# Shaping an antibody against RuvA

The starting design is an antibody Fv modelled against RuvA, a subunit of the Holliday junction branch migration complex, from a Marinimicrobia bacterium.

Target sequence: MIESIKGILNKKDPTLAIIDVGGIRLGVNITLSTYEKLGDIDASIELLTYLNVREDIMELYGFFDSSERYLFKQLTSVNGIGPKSALNILSGTSPNSFKKNIINGDIGSLTSIPGIGTKTAKRIIIELKDKFIDGGETVDLGFQLDSNEKDTIDDVVKVLLSLGYNRNLIDKAVSKIATKEVLKDDLENIIKMTLKKL

Starting Fv: VH: QVQLQQSGAELVKPGASVKLSCKASGYTFTSGVLQWVKQRPGQGLEWIGEINTDNDEENYNQKFKGKATLTVDTSSSTAYMQLSSLTSEDSAVYYCANLAGVLLYWGQGTTLTVSS VL: DVVMTQTPLSLPVSLGDQASISCRSSQSLVDSDGNNYLHWYLQKPGQSPKLLIYKASNRASGVPDRFSGSGSGTDFTLKISRVEAEDLGVYFCSQTYERPLTFGGGTKLEIK

A model of the two together, with the target as the first chain:
């Protein structure tokens, strides 16, 4: 197993980096997002990796960070999604948008990603939704949240969980009351408004 | 490097069918998502559809449903597009392209001429 | 379908001039992480399209720095700071935000 490689960037292209590691030039399959972060030819770089071994093929996949590698591993665990398809998906969307669409069961948005049809979108949702729910703020409010608004929602959810309410009921209640204006109110008032919808 | 080698030019009669091929090769070639694009003079570029080579799932532009059929042979790394019930409107250059977040690698194109 | 509208349709220039091409989409192409799924291609006569700019502002490998892209949401611009003979051809914008993938009608960059 190869966890990462560190070396000199010899060549780059949106799907491939060639990294010189002590005179061994390794071809590393990458996403468009990782390509954007590689830097200049001849610079020192380090990529997290995933080694795919088949009977007569060894392929190295590279990632800028552990979040991208995690999503890749989750995608390849879905039947019908191979490593190259997973790279294409991650190159055609962004991590937060992708997770949000999976958590919300949004088949329409997932099928807008090139390479994902209806069958594959349903399978992704079935297999990955629960893995992503526990790892992020996922209340669907129908608008983008800034960091302060996300913090406020997280605090509301934490308080209501501590009071013994079910996470799904909390999410429904928050979605009924949350607007850009409501999220500017004091936390206590937002909690009171949310409680009225439980 | 990824290379997409398309089949040669075709001259066919109206009402016939034709099967165009796109063979992928290169340093990093494996299965993925292949796209097909039509170009007619004066009409620009039109996306026909795509095929996911991992699971053979097809997605078409509604305009080309019933006209185009996409298939893949993963053992030969070759994608195919069959065009049926050809008319003069089907005379065009057809490209295959490999998607890597964007249509990055394009084949050289196949010219199809439908002439009586 | 997302309609991509390019202007101008034809852009006559003298070598060394600046050129500017506009692309407008019928809906926003930006996602929740701020990425714009708008791309620019150059097609020279007798050749297939070649990627110039991806995600609105990123130059593809081997593309000279005289090419730059800007814009967000629905309005995008490709600029060529000093036009050279090898830049002549037809420029297309395209979007990969939503299926079907759609293209602008093209802008022909040609000598006055």

All structures and binding effects described here are computed, and none has been measured. H: and L: mark the heavy and light chains, numbered sequentially rather than by an antibody scheme; unprefixed residues belong to RuvA.

CDR-H2 spans the target stretches Gly80–Ser85 and Gly115–Thr120, while CDR-H3 reaches Pro14, Thr15 and Asn88. CDR-L1 lies along Gly92–Asn96, L:Tyr54 and L:Lys55 meet Leu32 and Glu36, and CDR-L3 approaches the backbone around Ile113. Each variant is built from, and compared with, the best design so far, called the incumbent.

## CDR-H2 and the Gly82–Ser85 stretch

What does H:G32L + H:D54L + L:Y54N do? Predicted affinity falls sharply. No reliable pose emerges, so only the old contacts offer clues. H:Asp54 hydrogen-bonds to the Gly82 backbone, which a leucine side chain cannot do, and asparagine lacks the ring that L:Tyr54 lays against Leu32, Tyr35 and Glu36. Leucine also adds bulk where H:Gly32 grazes Lys84 and Ser85.

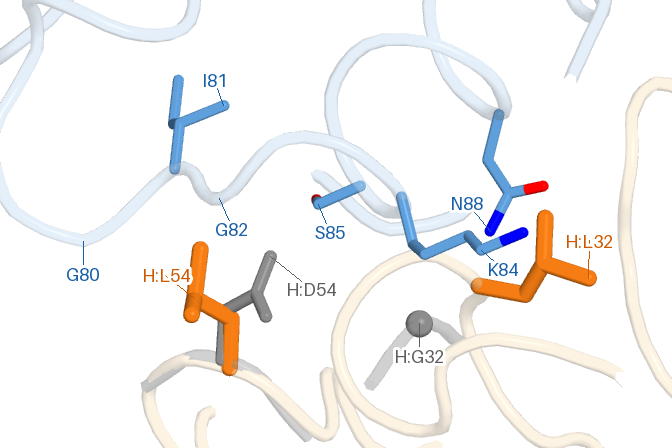
H:D54L and H:G32L are placed on the incumbent's pose near Gly82, Lys84 and Ser85, with old side chains gray, new ones orange and target residues blue. Each close-up shows one of several predicted models, with close polar atoms joined by dashes; the text goes by what most predictions agree on, which may be fewer bonds.

How does H:T28S + H:D54N + H:G101S fare? It is predicted to bind far worse, again without a trustworthy pose. Serine trims the threonine resting on Leu16, asparagine removes the charge beside Gly82, and H:Gly101 gains a side chain close to Leu32 and Ser91. Any of these could contribute.

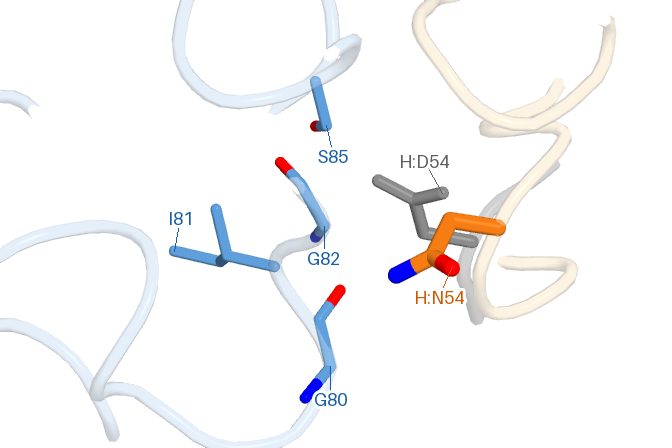
H:D54N is overlaid on the incumbent's pose beside Gly80, Ile81, Gly82 and Ser85.

## CDR-H3 and neighbouring loops

What happens with H:A100F + L:E98Q + L:R99L? Predicted binding is stronger, and this variant becomes the incumbent. Where alanine only brushed the target, H:Phe100 nestles against Pro14, Thr15, Thr31, Leu32, Leu87, Asn88 and Ser91, a partly nonpolar patch suited to a ring. L:Leu99 trades arginine's hydrogen bonds to the Thr111, Ile113 and Ile116 backbone for packing on Ser112 and Pro114 and a main-chain bond with Ser112. L:Gln98 stays peripheral. Either new hydrophobic contact may explain the gain.

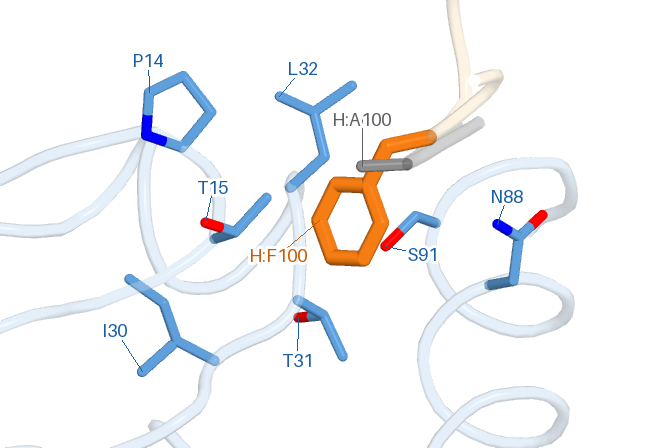
H:A100F is shown among Pro14, Thr15, Thr31, Leu32, Asn88 and Ser91.

Where does H:Y27W + H:G32D + H:F100L lead? It underperforms badly in silico. H:Leu100 retains only Thr15 from the ring's packing, and H:Leu99 loses its backbone bond to Asn88. H:Asp32 brings a charge near Lys84 without forming a salt bridge, which may be costly. Neither aromatic at H:27 holds a steady contact.

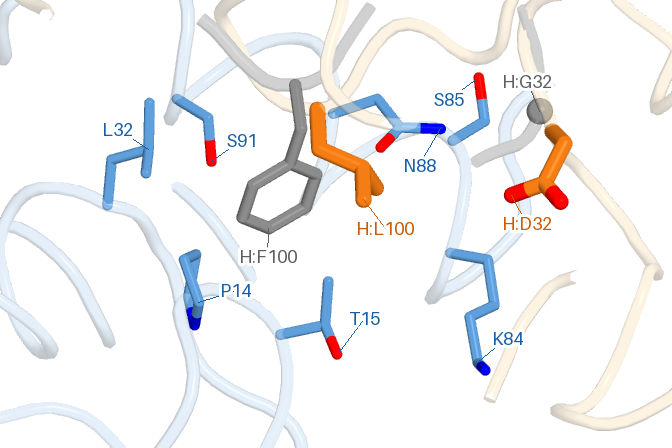
H:F100L and H:G32D appear with Pro14, Thr15, Lys84 and Asn88.

And H:T28S + H:F100V + L:L99A? Predicted affinity is about level, so the incumbent stays. H:Val100 gives up the ring's packing, L:Ala99 keeps Ser112 but loses Pro114, and H:28 makes no steady contact before or after. New backbone bonding from H:Gly101 to Asn88 and packing of H:Leu103 on Pro14 may compensate. Phenylalanine is thus dispensable in this combination, and its loss alone may not explain the previous result.

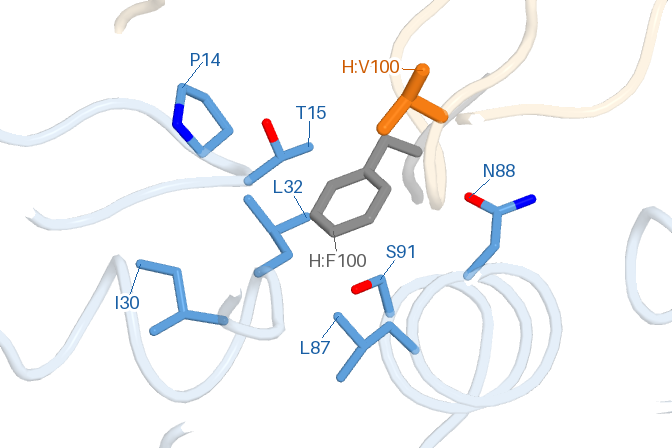
H:F100V is drawn near Pro14, Thr15, Leu87 and Asn88.

What comes of H:G32D + H:D54N + H:N59H? Predicted binding is weaker. H:Asn54 bonds to the Gly80 backbone instead of Gly82 and Ser85, and H:Asn52 also releases Ser85. H:His59 preserves asparagine's bond to the Ile116 backbone, while H:Asp32 merely skims Asn88. The disturbed Ser85 network is a plausible cause, although H:Asp32 is now shared by two losing variants.

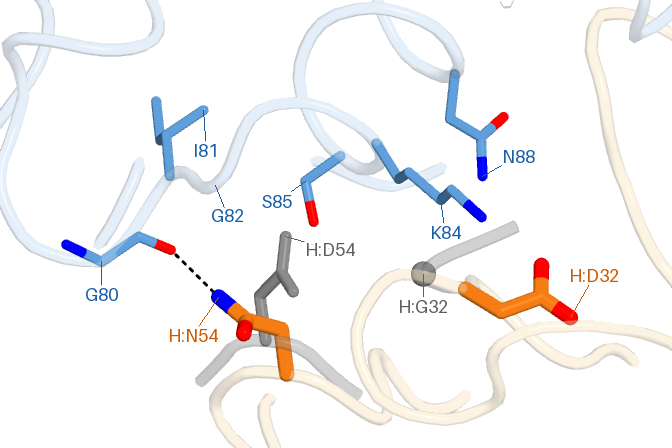
H:D54N and H:G32D are shown around Gly80, Gly82, Ser85 and Asn88.

How does H:T30R + H:G101Q + L:Y37L compare? Predicted affinity drops steeply. Unlike glycine, H:Gln101 bonds to Ser91 and the Ile30 and Leu32 backbone, but H:Phe100 loses Thr31 and Asn88, suggesting competition for space. L:Leu37 forfeits tyrosine's packing on Gly92 and Thr93 and its bond to the Ser94 backbone. H:Arg30 finds no stable partner. New contacts need not repay those given up.

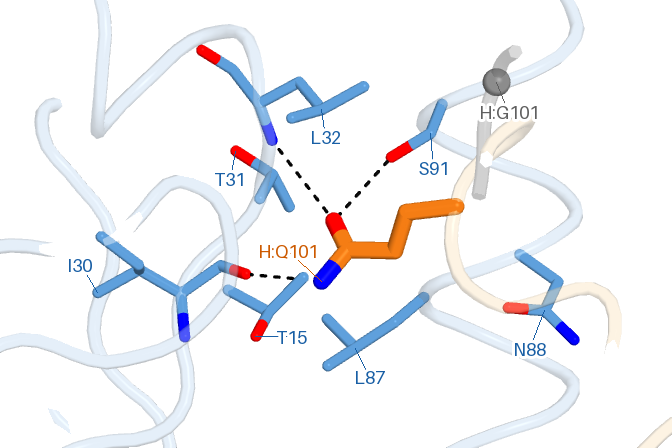
H:G101Q is shown with Ile30, Thr31, Leu32, Asn88 and Ser91.

## The outer edges of the interface

What about H:E57V + H:G101D + L:Y54F? This variant is predicted to bind much worse, and its pose is unresolved. Valine cannot reproduce the hydrogen bonds of H:Glu57 along Gly117–Thr120, and H:Asp101 could bury a charge beside Leu32. L:Phe54 keeps the ring and sheds only a hydroxyl, though its effect cannot be separated.

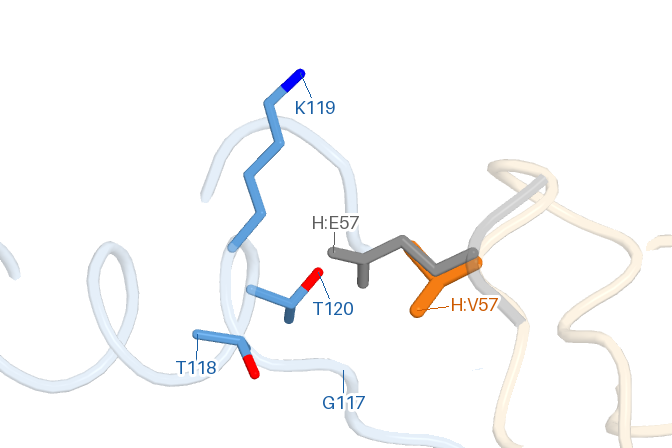
H:E57V is set on the incumbent's pose beside Gly117, Thr118, Lys119 and Thr120.

What follows from H:T28D + H:D54E + L:N58K? Predicted affinity rises, making this the new incumbent. The longer H:Glu54 keeps the bonds to Gly82 and Ser85 and also reaches the backbone of Lys84 and Ser85; exposed backbone NH groups generally suit a carboxylate. H:Asp28 turns an idle position into a salt bridge with Lys84, despite lying near the like-charged Glu59. L:Lys58 settles against the acidic Glu36, which asparagine scarcely reached. All three plausibly help.

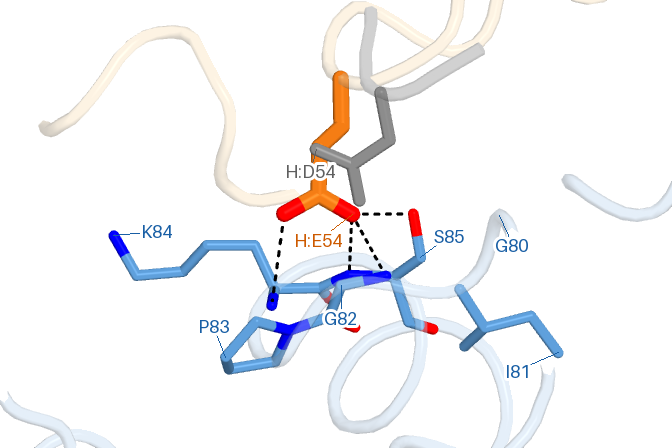
H:D54E is shown along Gly82, Pro83, Lys84 and Ser85.

What is the effect of H:N52L + L:Y54Q + L:L99S? It underperforms the incumbent in silico. H:Leu52 cannot maintain asparagine's bonds to Ser85 and the Gly115 backbone. L:Gln54 retains Leu32 but leaves Glu36, and L:Ser99 keeps its main-chain bond while losing the packing on Ser112 and Pro114. Since alanine was tolerated at L:99, the other substitutions seem likelier causes.

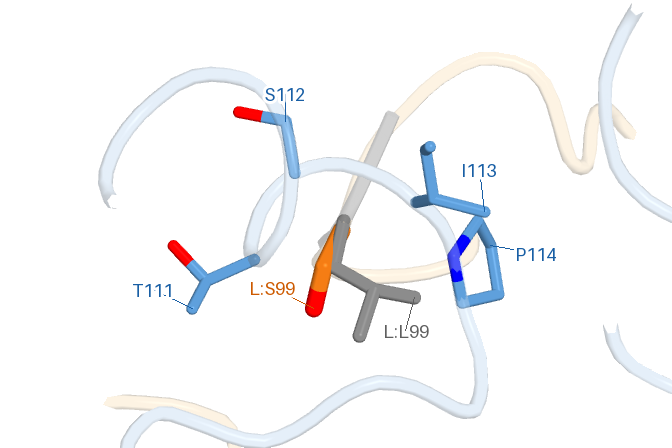
L:L99S is drawn beside Thr111, Ser112, Ile113 and Pro114.

How does H:L34M + H:L103I + L:S32D turn out? It outperforms the incumbent in silico and replaces it. L:Ser32 hovered near Asn96, Ser97 and Lys100; aspartate forms a salt bridge with Lys100 and a backbone bond to Ser97. That charge pairing is the most visible explanation. The heavy-chain positions have no steady target contact before or after, but could act indirectly.

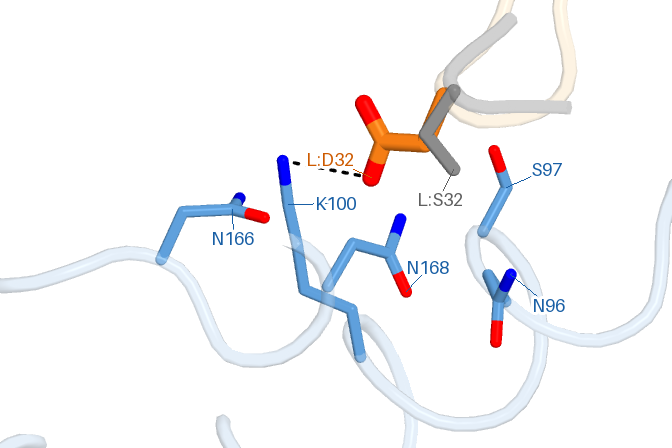
L:S32D appears near Asn96, Ser97 and Lys100.

## Around Asn88, Pro114 and Glu36

What does H:D28E + H:G101E + L:L101Y bring? Predicted affinity falls. H:Glu28 retains the Lys84 salt bridge, and L:Tyr101 adds a bond to the Ser112 backbone that leucine lacked. H:Glu101 pushes in among Thr15, Thr31 and Ser91, while H:Asn52 loses Ser85 and H:Glu54 loses its bond to Lys84. As with glutamine, filling the glycine's space may displace useful contacts.

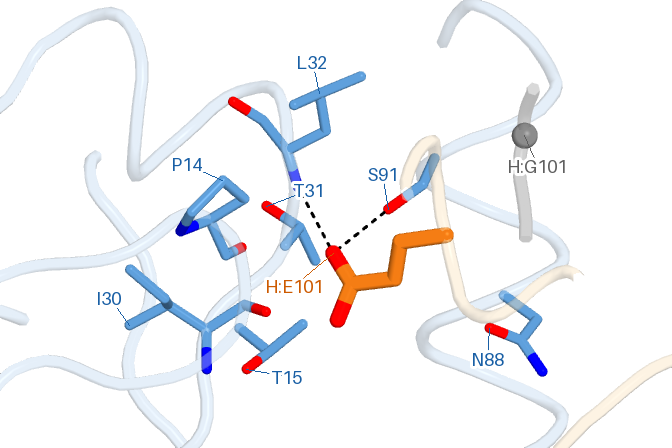
H:G101E is shown near Thr15, Thr31, Leu32 and Ser91, with the old binder overlaid on the new pose.

What results from H:D28Q + H:V33H + L:Y54N? Predicted binding is far weaker. H:Gln28 touches Lys84 but cannot form the salt bridge, and L:Asn54 exchanges ring packing on Leu32 and Glu36 for a hydrogen bond to Glu36. H:His33 extends valine's Gly115 contact to Asn88. Its bulk may disturb CDR-H2, whose bonds from H:Asn52 to Ser85 and H:Glu54 to Lys84 disappear.

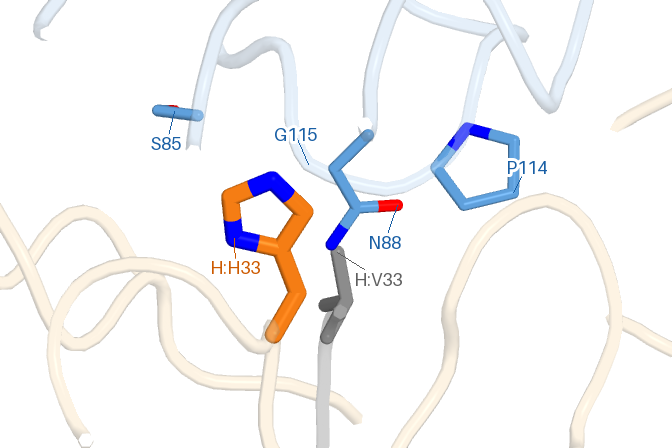
H:V33H is drawn with Ser85, Asn88, Pro114 and Gly115.

How does L:Y54P + L:T96I + L:Y97F perform? It is predicted to bind worse. Proline abandons the tyrosine's contacts with Leu32 and Glu36 and may strain the framework beside CDR-L2. L:Ile96 packs against Pro114 more closely than threonine, apparently without making up the loss. L:Phe97, like tyrosine, remains at the fringe of Ser112.

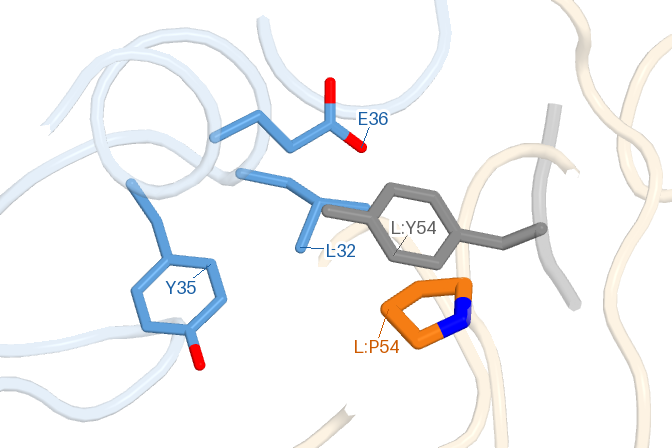
L:Y54P is shown beside Leu32, Tyr35 and Glu36.

What happens under H:F100D + L:Y37H + L:L99E? Predicted affinity falls a long way, and no dependable pose is found. Carboxylates replace the hydrophobic side chains lying against Leu87 and Pro114, where shedding water is probably expensive. The shorter L:His37 may also miss the bond that tyrosine makes to Ser94.

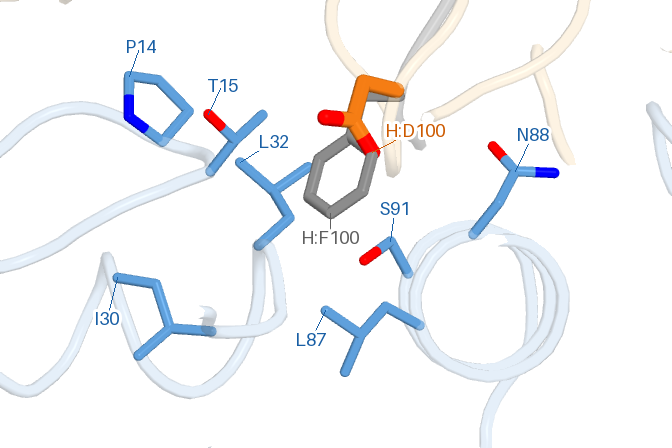
H:F100D is superimposed on the incumbent's pose near Pro14, Thr15, Leu32 and Leu87.

What does H:E57F + L:D32E + L:S61Y change? Predicted binding is essentially unchanged, and the incumbent is kept. H:Phe57 swaps hydrogen bonds to Gly117 and Thr120 for packing along Gly115–Gly117, where glycines can leave room for a ring. L:Glu32 preserves the Lys100 salt bridge, and L:Tyr61, like serine, only grazes Tyr35. Packing may therefore stand in for polar bonds at H:57.

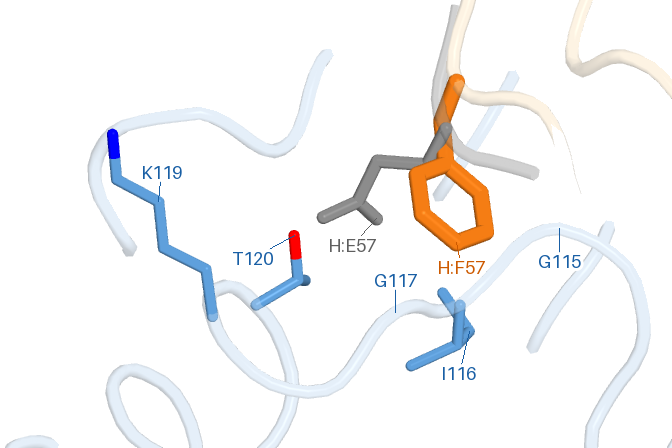
H:E57F is shown alongside Gly115, Ile116, Gly117 and Thr120.

## What RuvA asks of a binder

The best design overall carries H:T28D + H:L34M + H:D54E + H:A100F + H:L103I + L:S32D + L:N58K + L:E98Q + L:R99L. It is predicted to bind far better than the start, with a confidently modelled interface.

Final Fv: VH: QVQLQQSGAELVKPGASVKLSCKASGYDFTSGVMQWVKQRPGQGLEWIGEINTENDEENYNQKFKGKATLTVDTSSSTAYMQLSSLTSEDSAVYYCANLFGVILYWGQGTTLTVSS VL: DVVMTQTPLSLPVSLGDQASISCRSSQSLVDDDGNNYLHWYLQKPGQSPKLLIYKASKRASGVPDRFSGSGSGTDFTLKISRVEAEDLGVYFCSQTYQLPLTFGGGTKLEIK

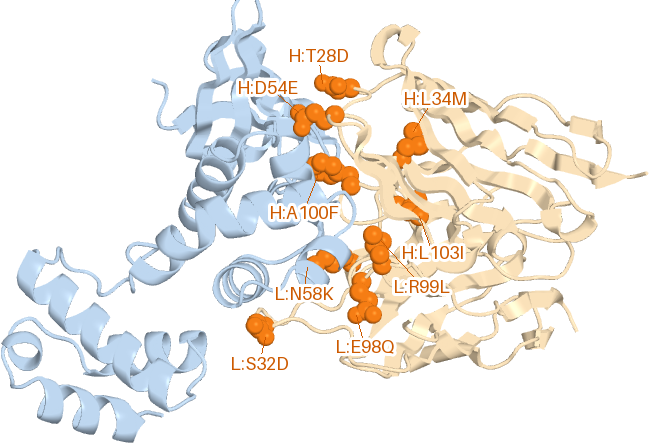
The final complex shows RuvA in pale blue, the binder in pale orange and the side chains that differ from the start as orange spheres.

Substitutions always came in groups, so individual preferences are inferences. The predictions favor complementary charges around the rim: an acid at H:28 for Lys84, an acid at L:32 for Lys100, and lysines at L:55 and L:58 for Glu36. They also favor glutamate at H:54 and asparagine at H:52, bonding to Ser85 and nearby backbone.

The patch around Pro14 and Leu87 appears to suit phenylalanine at H:100, and Pro114 suits leucine at L:99, although valine and alanine, respectively, are tolerated in one combination. H:57 accommodates glutamate or phenylalanine.

The predictions argue against acids at H:100 and L:99, against giving H:Gly32 or H:Gly101 a side chain, and against replacing L:Tyr37 or L:Tyr54. Every variant making one of those changes underperforms in silico, even when it gains contacts.